Binding a GrlR family protein with an antibody Fv

An arginine stands out from one strand of this site, close to a serine, with small and hydrophobic residues nearby and a second arginine on a loop. The target is a GrlR family regulatory protein from Achromobacter, and the binder is an antibody Fv. Every structure and every change in binding here is computed, with nothing measured.

Target sequence: MIDGLWHIRYVIAGTEFGGVIVVKDGRALGGDGGFIFTGTMQESEKNVVGELQVRQVMKSVAPAIRGLTDYKLKLAGNLSGNSIDIVGEIPSAPGVSLRIHATRHAE

Starting design: VH: EVQLVQSGAEVKKPGSSVKVSCKASGGTFKNYDISWVRQAPGQGLEWMGVIFGFNGKPNYAQKFQGRVTITADESTSTAYMELSSLRSEDTAVYYCARREQLGRYFDYWGQGTLVTVSS VL: NFMLTQPHSVSESPGKTVTISCTRSSGSIRVGGAQWYQQRPGSAPTTVIYEGKYRASGVPDRFSGSIDSSSNSASLTISGLKTEDEADYYCQSEKFFSEIMVFGGGTKLTVL

The two are predicted to dock like this:
């Protein structure tokens, strides 16, 4: 079960970023300081899969991934207690692999 | 066409420093990261560190923290690796290798630079 | 920190299949990724497999890779061995969040 409020962390070019995502009944909604995330996240036998659309909503926050401002992020991860280690792939940027650590802070 | 061209072989004395250059032609320097990987004679590959093209920040393997400095000059598309306090076990071929930002593999490698540390 | 363990050497006859293993000592190899590099004597390495299973451009179909999460290992499989496949093969994985890369000790493939 992965419903809850999650803090997410990821690193791009030595810089750490943070954001939040709420998972409820397979829906996932969240954002960081300049981008919003919408989509799905589900869990079966500790395996987490999901798909997020990531879209820039503050043009003053520059895109950190190859200039992309609106892209799909395909997620695969493992649930361990209140943590998920996630690998995200971007179909519009083949070869990119974003690593995300998520920690549940509320249910 | 992408090419990584490194500076020539060097012979150094113990206790000195070496600075190896890696000029990246083809492509946009800010879109790529340059790593340094060394290989001692008859030994395997050892990752030393990276410089991120996007923001010029370096990151180092713990083993080399304090002895290695990796820098870049965007205007010449050149990365540099400086290794200080050289010892005989630092004798190796030093490679630079490029990957796309957030890529998981090196798509181009330099030709290698032999650094020999002897008295 | 973690280590990647590979066999020191493997050998097999032309036309046969060989599998080279790479076991990660701590942290998930699936999350850290698994890349495979080929290095012929006197040459720089070249990428063969990335992200556990994808072939780099120009790499023949007879090269394949896989991840086994239960044993925390990656495998490089080369079928239809050719003498040109004789080389050193290195696996590589990444430490999560630090962008630190680690190579395995390498495997010498001999094609007899």
């Amino acid at each position: 079960m992965i419903d809850g409020l999650w803090h997410i962390r990821y690193v791009i070019a030595g810089t750490e970023f943070g954001g939040v995502i709420v998972v409820k009944d397979g829906r996932a909604l969240g954002g960081d300081g300049g981008f919003i995330f919408t989509g799905t996240m589900q869990e079966s036998e500790k395996n987490v899969v999901g798909e997020l659309q990531v879209r820039q909503v503050m043009k003053s926050v520059a895109p950190a991934i190859r200039g992309l401002t609106d892209y799909k992020l395909k997620l695969a991860g493992n649930l361990s207690g209140n943590s998920i280690d996630i690998v995200g792939e971007i179909p519009s940027a083949p070869g990119v692999s974003l690593r995300i650590h998520a920690t549940r802070h509320a249910e | 066409e992408v090419q990584l061209v490194q500076s020539g072989a060097e012979v150094k004395k113990p206790g000195s420093s070496v600075k190896v250059s890696c000029k990246a032609s083809g492509g946009t320097f800010k879109n790529y990261d340059i790593s340094w990987v060394r290989q001692a004679p008859g030994q395997g590959l050892e990752w030393m560190g990276v410089i991120f093209g996007f923001n010029g920040k370096p990151n180092y393997a713990q083993k080399f923290q304090g002895r290695v400095t990796i820098t870049a000059d965007e205007s010449t598309s050149t990365a540099y690796m400086e290794l200080s306090s050289l010892r005989s076990e630092d004798t190796a071929v030093y490679y630079c290798a490029r990957r796309e930002q957030l890529g998981r593999y090196f798509d181009y490698w330099g030709q290698g630079t032999l650094v020999t540390v002897s008295s | 920190n973690f280590m990647l363990t590979q066999p020191h050497s493997v050998s097999e006859s032309p036309g046969k299949t060989v599998t080279i293993s790479c076991t990660r000592s701590s942290g998930s190899i699936r999350v850290g990724g698994a890349q495979w590099y080929q290095q012929r004597p006197g040459s720089a390495p070249t990428t063969v497999i990335y992200e556990g299973k994808y072939r780099a451009s120009g790499v023949p179909d007879r090269f394949s890779g896989s991840i086994d999460s239960s044993s925390n290992s990656a495998s490089l499989t080369i079928s239809g061995l050719k003498t040109e496949d004789e080389a050193d093969y290195y696996c590589q994985s990444e430490k999560f969040f630090s962008e630190i890369m680690v190579f395995g000790g390498g495997t010498k493939l001999t094609v007899l």

Numbering runs sequentially along each chain, without an antibody scheme. Binder residues carry VH or VL, and unprefixed residues, like those arginines R99 and R66, are the target's. Each mutant is made from and compared with the baseline, the best design so far.

In this model, VL V31L/E51R appears to leave the binder far worse at binding the target. In the baseline, VL V31 of CDR-L1 rests against D85 and V87, while VL E51 of CDR-L2 sits near the like charge of E89. Reversing that charge looks attractive, but the mutant cannot be placed reliably, so no contacts explain the loss and neither edit can be singled out.

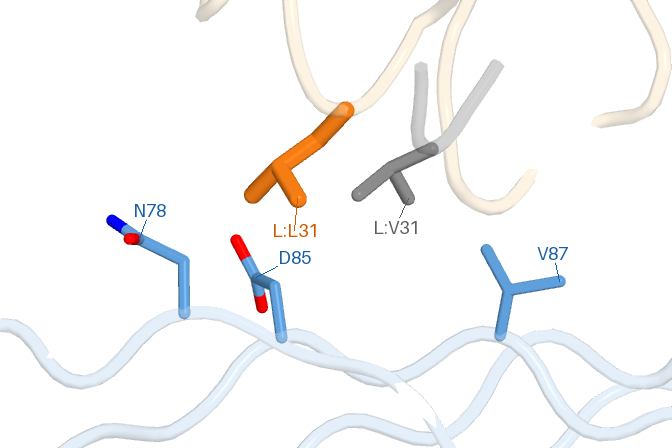
VL V31L, with the old side chain gray, the new one orange, and target N78, D85 and V87 blue. The close-ups each come from a single predicted structure, whose polar contacts are dashed; only those that persist from model to model count as bonds in the text.

Looking at VH Q101E, the predicted verdict is unfavorable. This CDR-H3 glutamine hydrogen-bonds to the backbone of A64 and R66, whereas glutamate only grazes I12 and V96. Its side chain cannot donate a hydrogen bond, which probably costs it the target loop.

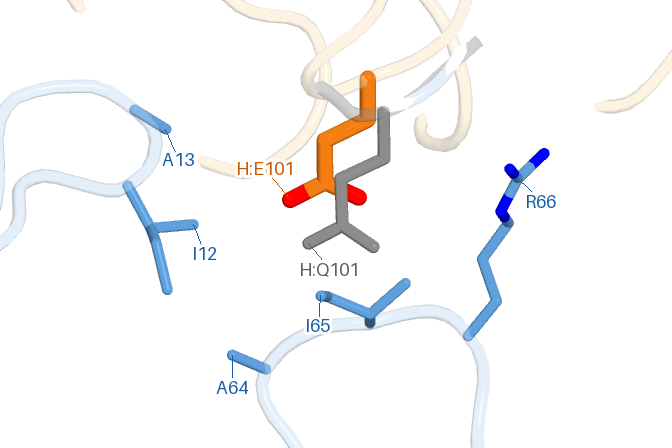
VH Q101E beside target I12, A64, I65 and R66.

VH F52Q is predicted to be unfavorable for binding. The CDR-H2 phenylalanine lies against A13 and G14, residues small enough to let a ring approach the backbone. A flexible, polar glutamine may cover them poorly, though the mutant gives no trustworthy complex to check.

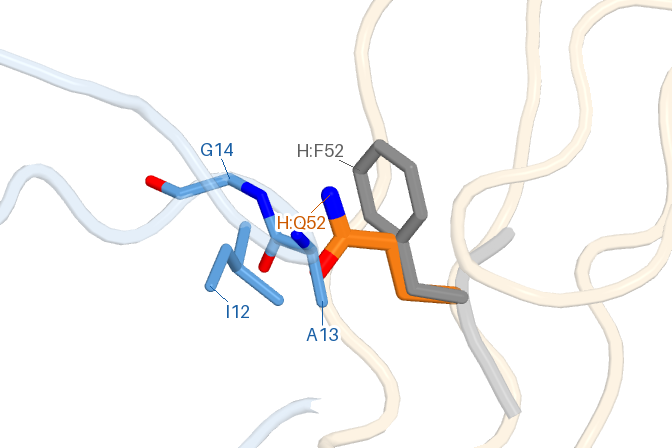
VH F52Q, laid onto the baseline pose, with target I12, A13 and G14.

As far as modelled binding goes, VL F97Y is about neutral. In CDR-L3, the phenylalanine contacts R9, Y10, V11 and H101. Tyrosine keeps R9 and V11 and exchanges the others for E16, to which it hydrogen-bonds. It looks like an even trade, and the baseline stays.

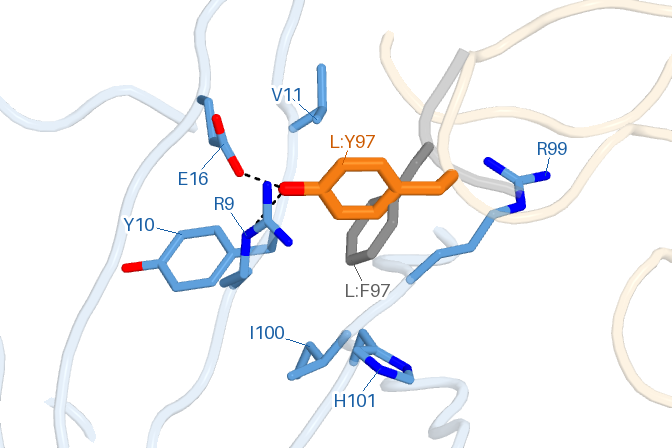
VL F97Y among target R9, Y10, V11, E16 and H101.

In this model, VH E100D appears to weaken binding greatly. The CDR-H3 glutamate lies along R66 and forms a salt bridge with it. Aspartate keeps the charge but is a methylene shorter, so reach may be the trouble. With no reliable placement of the mutant, that remains a guess.

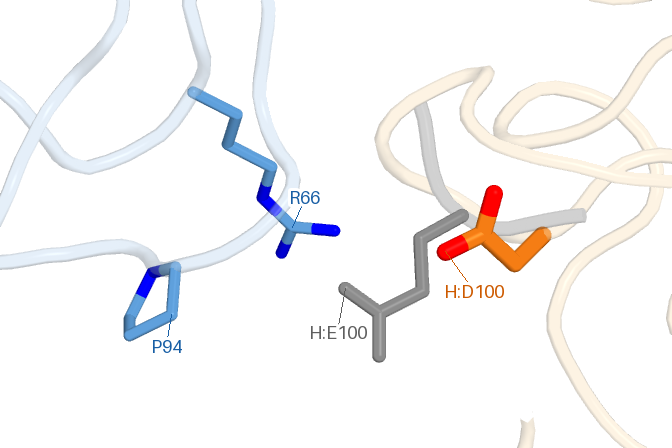
VH E100D with target R66 and P94.

For VH G103H, the computed verdict is roughly neutral. Glycine in this part of CDR-H3 hardly meets the target, and histidine adds packing against G95 and V96. Meanwhile VH E100 loses its salt bridge to R66 and VH Q101 its bond to A64, plausibly cancelling the gain. The edit is not kept.

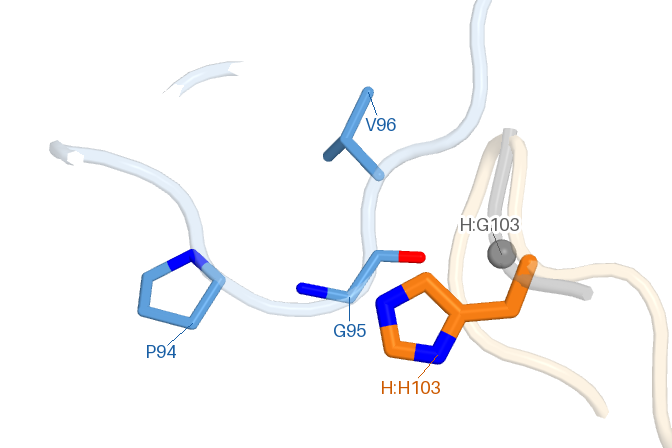
VH G103H beside target P94, G95 and V96.

VH K57A is unfavorable for predicted binding. The CDR-H2 lysine hydrogen-bonds to T15, while alanine has no polar group on its side chain and merely brushes A13. The missing bond is the likely cost.

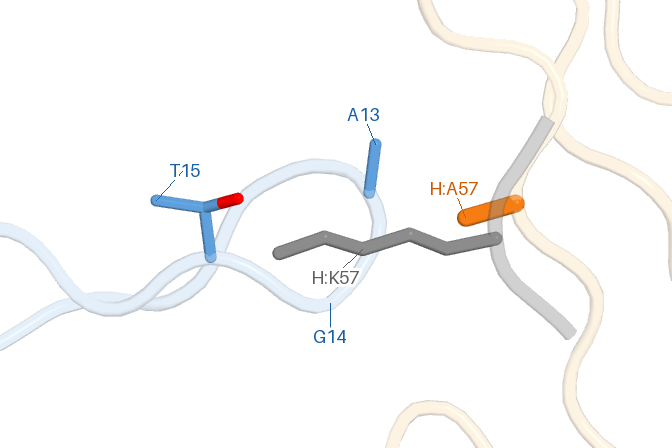
VH K57A with target A13, G14 and T15.

As far as predicted binding goes, VH F52V/VL E51H is detrimental. Valine gives up the ring's packing on A13 and G14, while histidine removes the negative charge near E89 and settles against S97. The whole pose shifts, and VH N55 and VH K57 lose their hydrogen bonds. A loosened CDR-H2 would fit the result, but the edits cannot be separated.

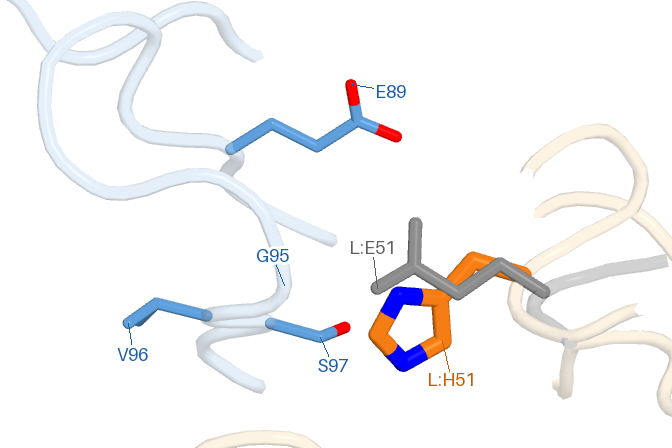
VL E51H with target E89, G95, V96 and S97.

In this model, VH N55L appears to make a much poorer binder. The asparagine ties CDR-H2 to the backbone of A13. Leucine is similar in size but cannot make that hydrogen bond, which suggests the amide matters, although no convincing complex emerges for the mutant.

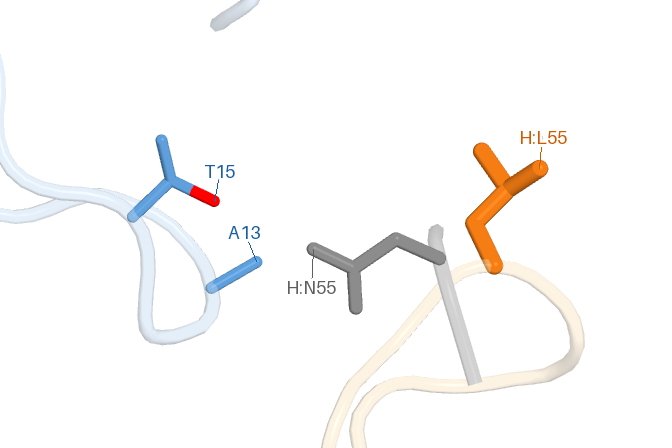
VH N55L, laid onto the baseline pose, with target A13 and T15.

Looking at VL F97L, the predicted verdict is favorable. Leucine leaves R9, Y10 and V11, keeps H101 and picks up R99. A smaller, branched side chain may fit beside the aliphatic stem of that arginine better than either aromatic ring does. This mutant becomes the baseline.

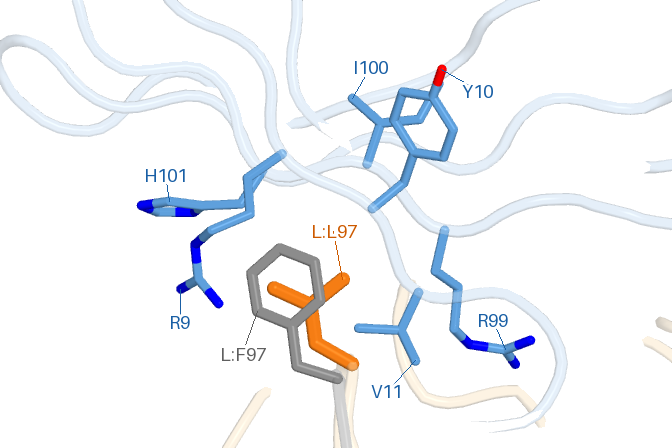
VL F97L among target R9, Y10, V11, R99 and H101.

VH Q101E/R104Y is strongly unfavorable for modelled binding. Glutamate again loses the bonds to A64 and R66. VH R104, also in CDR-H3, bonds to G95 and S97 and lies against R99 despite their shared charge. Tyrosine instead contacts G95 and S97 and bonds to the V96 backbone. The VH E100 salt bridge goes too, and either edit could contribute.

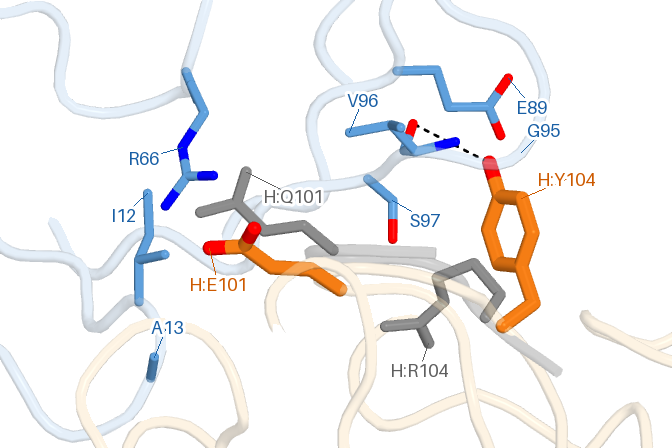
VH Q101E/R104Y with target I12, R66, G95, V96 and S97.

As far as computed binding goes, VH F52P/R104L is severely detrimental. It removes both the ring over A13 and the side chain bonded to S97, and proline may also distort CDR-H2. The mutant finds no dependable pose, so the blame cannot be divided.

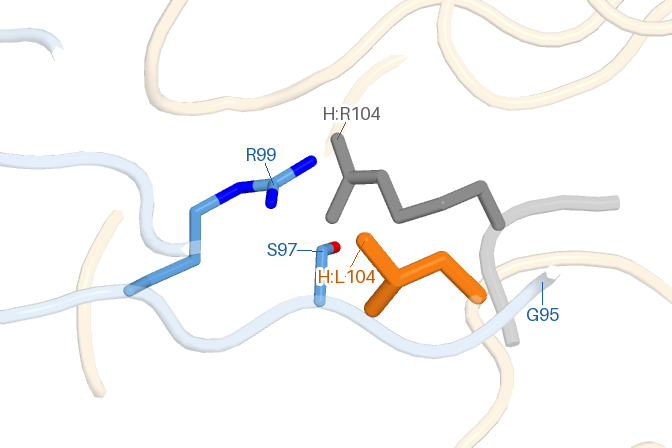
VH R104L with target G95, S97 and R99.

In this model, VH L102G appears to leave the binder better at binding the target. The CDR-H3 leucine nestles against I12, I65 and L98, and glycine surrenders all that while keeping the main-chain hydrogen bond with S97. VH Q101 now reaches I12, VH N31 bonds to R66, and VL Y54 leans on E89. Perhaps the lost bulk lets the neighbors seat better. The T15 bond of VH K57 and the salt bridge of VH E100 both disappear, so neither seems indispensable here. The edit joins VL F97L in the baseline.

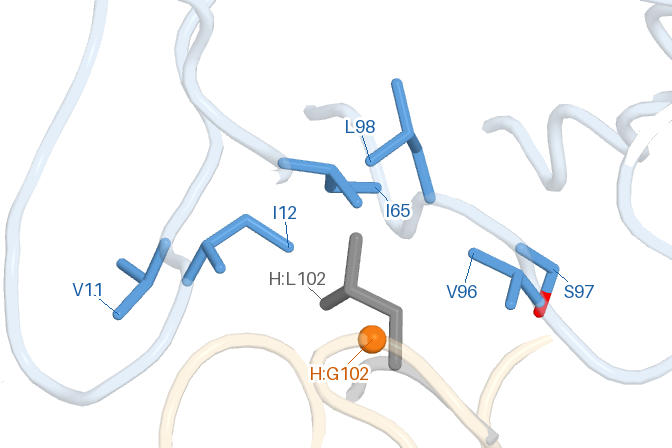
VH L102G with target I12, I65, V96, S97 and L98.

For VL Y54R, the predicted verdict is strongly unfavorable. This CDR-L2 tyrosine both presses against E89 and hydrogen-bonds to it. Arginine could in principle pair with that acid, but here it only skims P94, and VH R104 loses its bonds to the G95 and S97 backbone. The ring's shape apparently counts for more than an opposite charge.

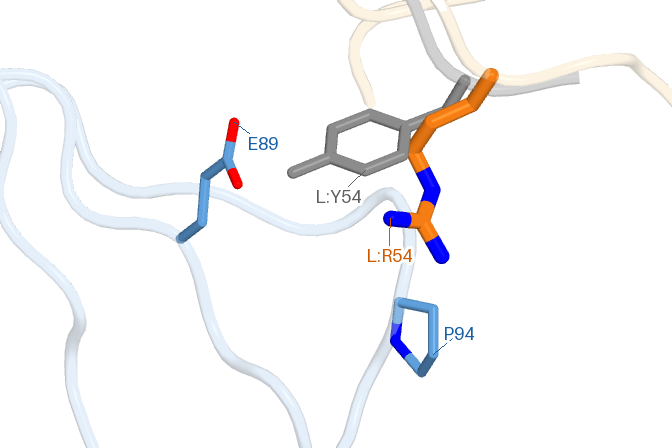
VL Y54R with target E89 and P94.

As far as predicted binding goes, VH N31D/VL V31I is beneficial. In CDR-H1, aspartate turns the hydrogen bond to R66 into a salt bridge, and VH F54 comes to rest on the same arginine. Isoleucine keeps the valine's contact with D85 and its backbone bond to R99. The visible gains are around R66, but neither edit is tested alone. Both enter the baseline.

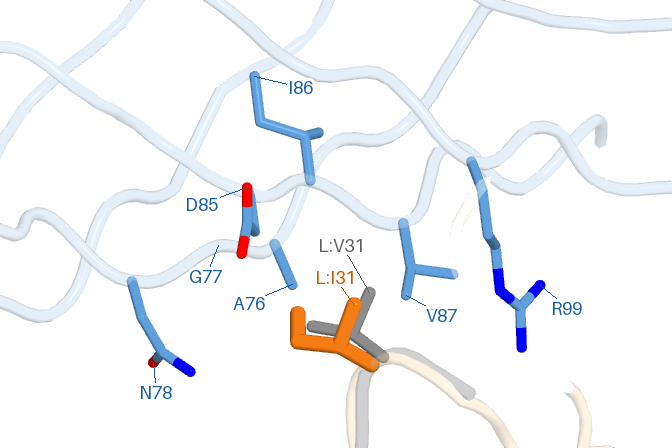
VL V31I with target N78, D85, V87 and R99.

In this model, VH Q101D/G102L appears to leave binding far weaker. Aspartate loses I12 and the bond to A64, much as glutamate loses that loop. The restored leucine meets I12, I65 and V96, but without the main-chain bond to S97. Added hydrophobic contact does not seem to repay the lost hydrogen bonds.

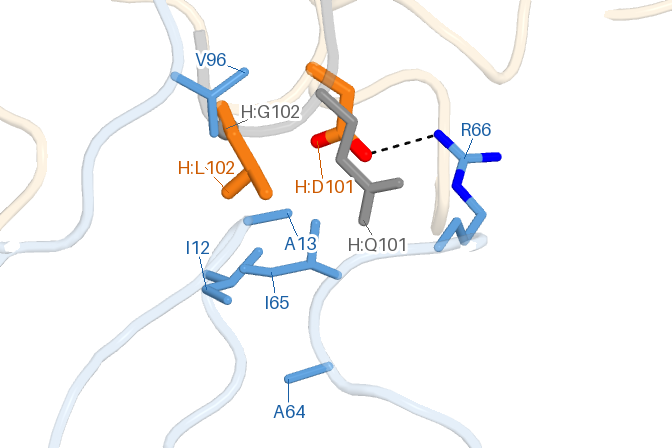
VH Q101D/G102L with target I12, A64, I65, R66 and V96.

Looking at VH R104Y alone, the computed verdict is strongly unfavorable. Tyrosine still lies against S97 and R99, and it removes a positive charge beside R99, but the hydrogen bonds to G95 and to the side chain and backbone of S97 all vanish. Those bonds probably outweigh any repulsion between the arginines.

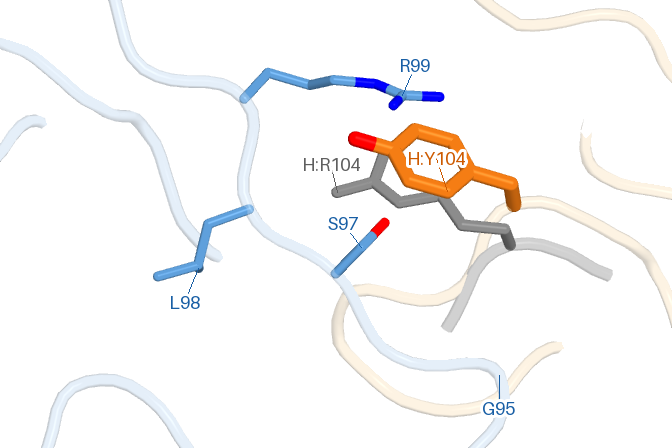
VH R104Y with target G95, S97, L98 and R99.

VH F52Y/VL E51R is predicted to be very unfavorable for binding. Tyrosine keeps A13 and adds G14. In this baseline, VL E51 bonds to S97 and forms a salt bridge with R99, and arginine abandons both for E89 and the P94 backbone. VH R104 also loses its bonds to G95 and S97. The charge reversal is the likelier culprit, though it is never isolated.

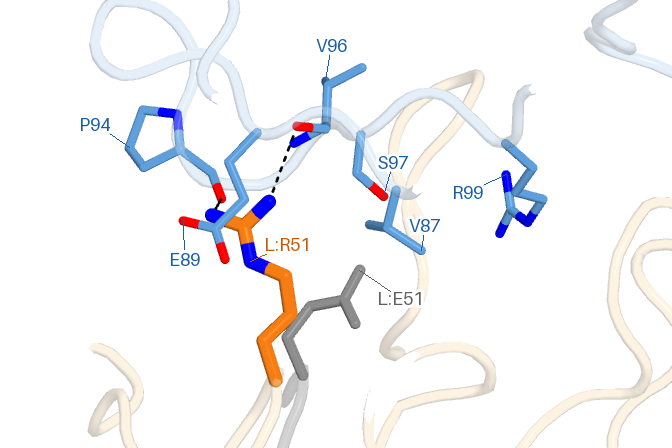
VL E51R with target E89, P94, S97 and R99.

The best design overall carries VH N31D/L102G and VL V31I/F97L. It is predicted to bind far better than the starting design, through a confidently modelled interface.

Final design: VH: EVQLVQSGAEVKKPGSSVKVSCKASGGTFKDYDISWVRQAPGQGLEWMGVIFGFNGKPNYAQKFQGRVTITADESTSTAYMELSSLRSEDTAVYYCARREQGGRYFDYWGQGTLVTVSS VL: NFMLTQPHSVSESPGKTVTISCTRSSGSIRIGGAQWYQQRPGSAPTTVIYEGKYRASGVPDRFSGSIDSSSNSASLTISGLKTEDEADYYCQSEKFLSEIMVFGGGTKLTVL

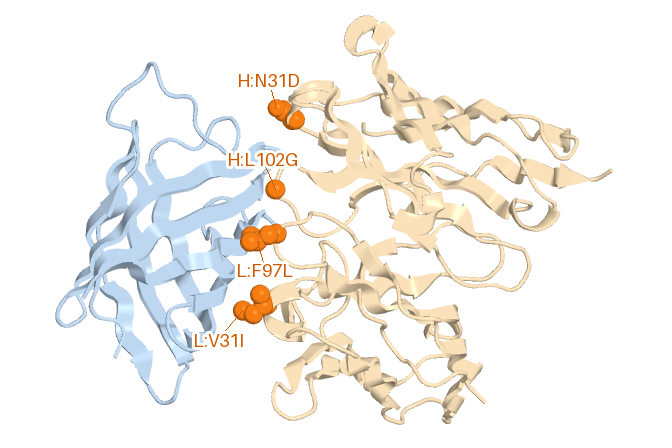
The final complex, with the target pale blue, the binder pale orange, and side chains that differ from the start as orange spheres.

The predictions favor a binder that hydrogen-bonds along the target from G95 to R99. That means arginine at VH 104, glycine in preference to leucine at VH 102 with its backbone paired to S97, and probably glutamate at VL 51 facing R99. Alongside, they favor tyrosine at VL 54 against E89 and leucine over an aromatic at VL 97, where it joins VL F96 on R99 and H101. An acid at VH 31 for R66 and isoleucine at VL 31 against D85 are favored as a pair. The target loops around A13 and A64 appear to want amides at VH 55 and VH 101 to bond with their backbone, plus a ring at VH 52, and the model prefers lysine to alanine at VH 57 in the starting design.

The same predictions argue against acids at VH 101, shortening VH E100, replacing the hydrogen-bonding side chains at VH 55 and VH 104 with hydrophobic or aromatic ones, and putting arginine into CDR-L2 merely because E89 is near.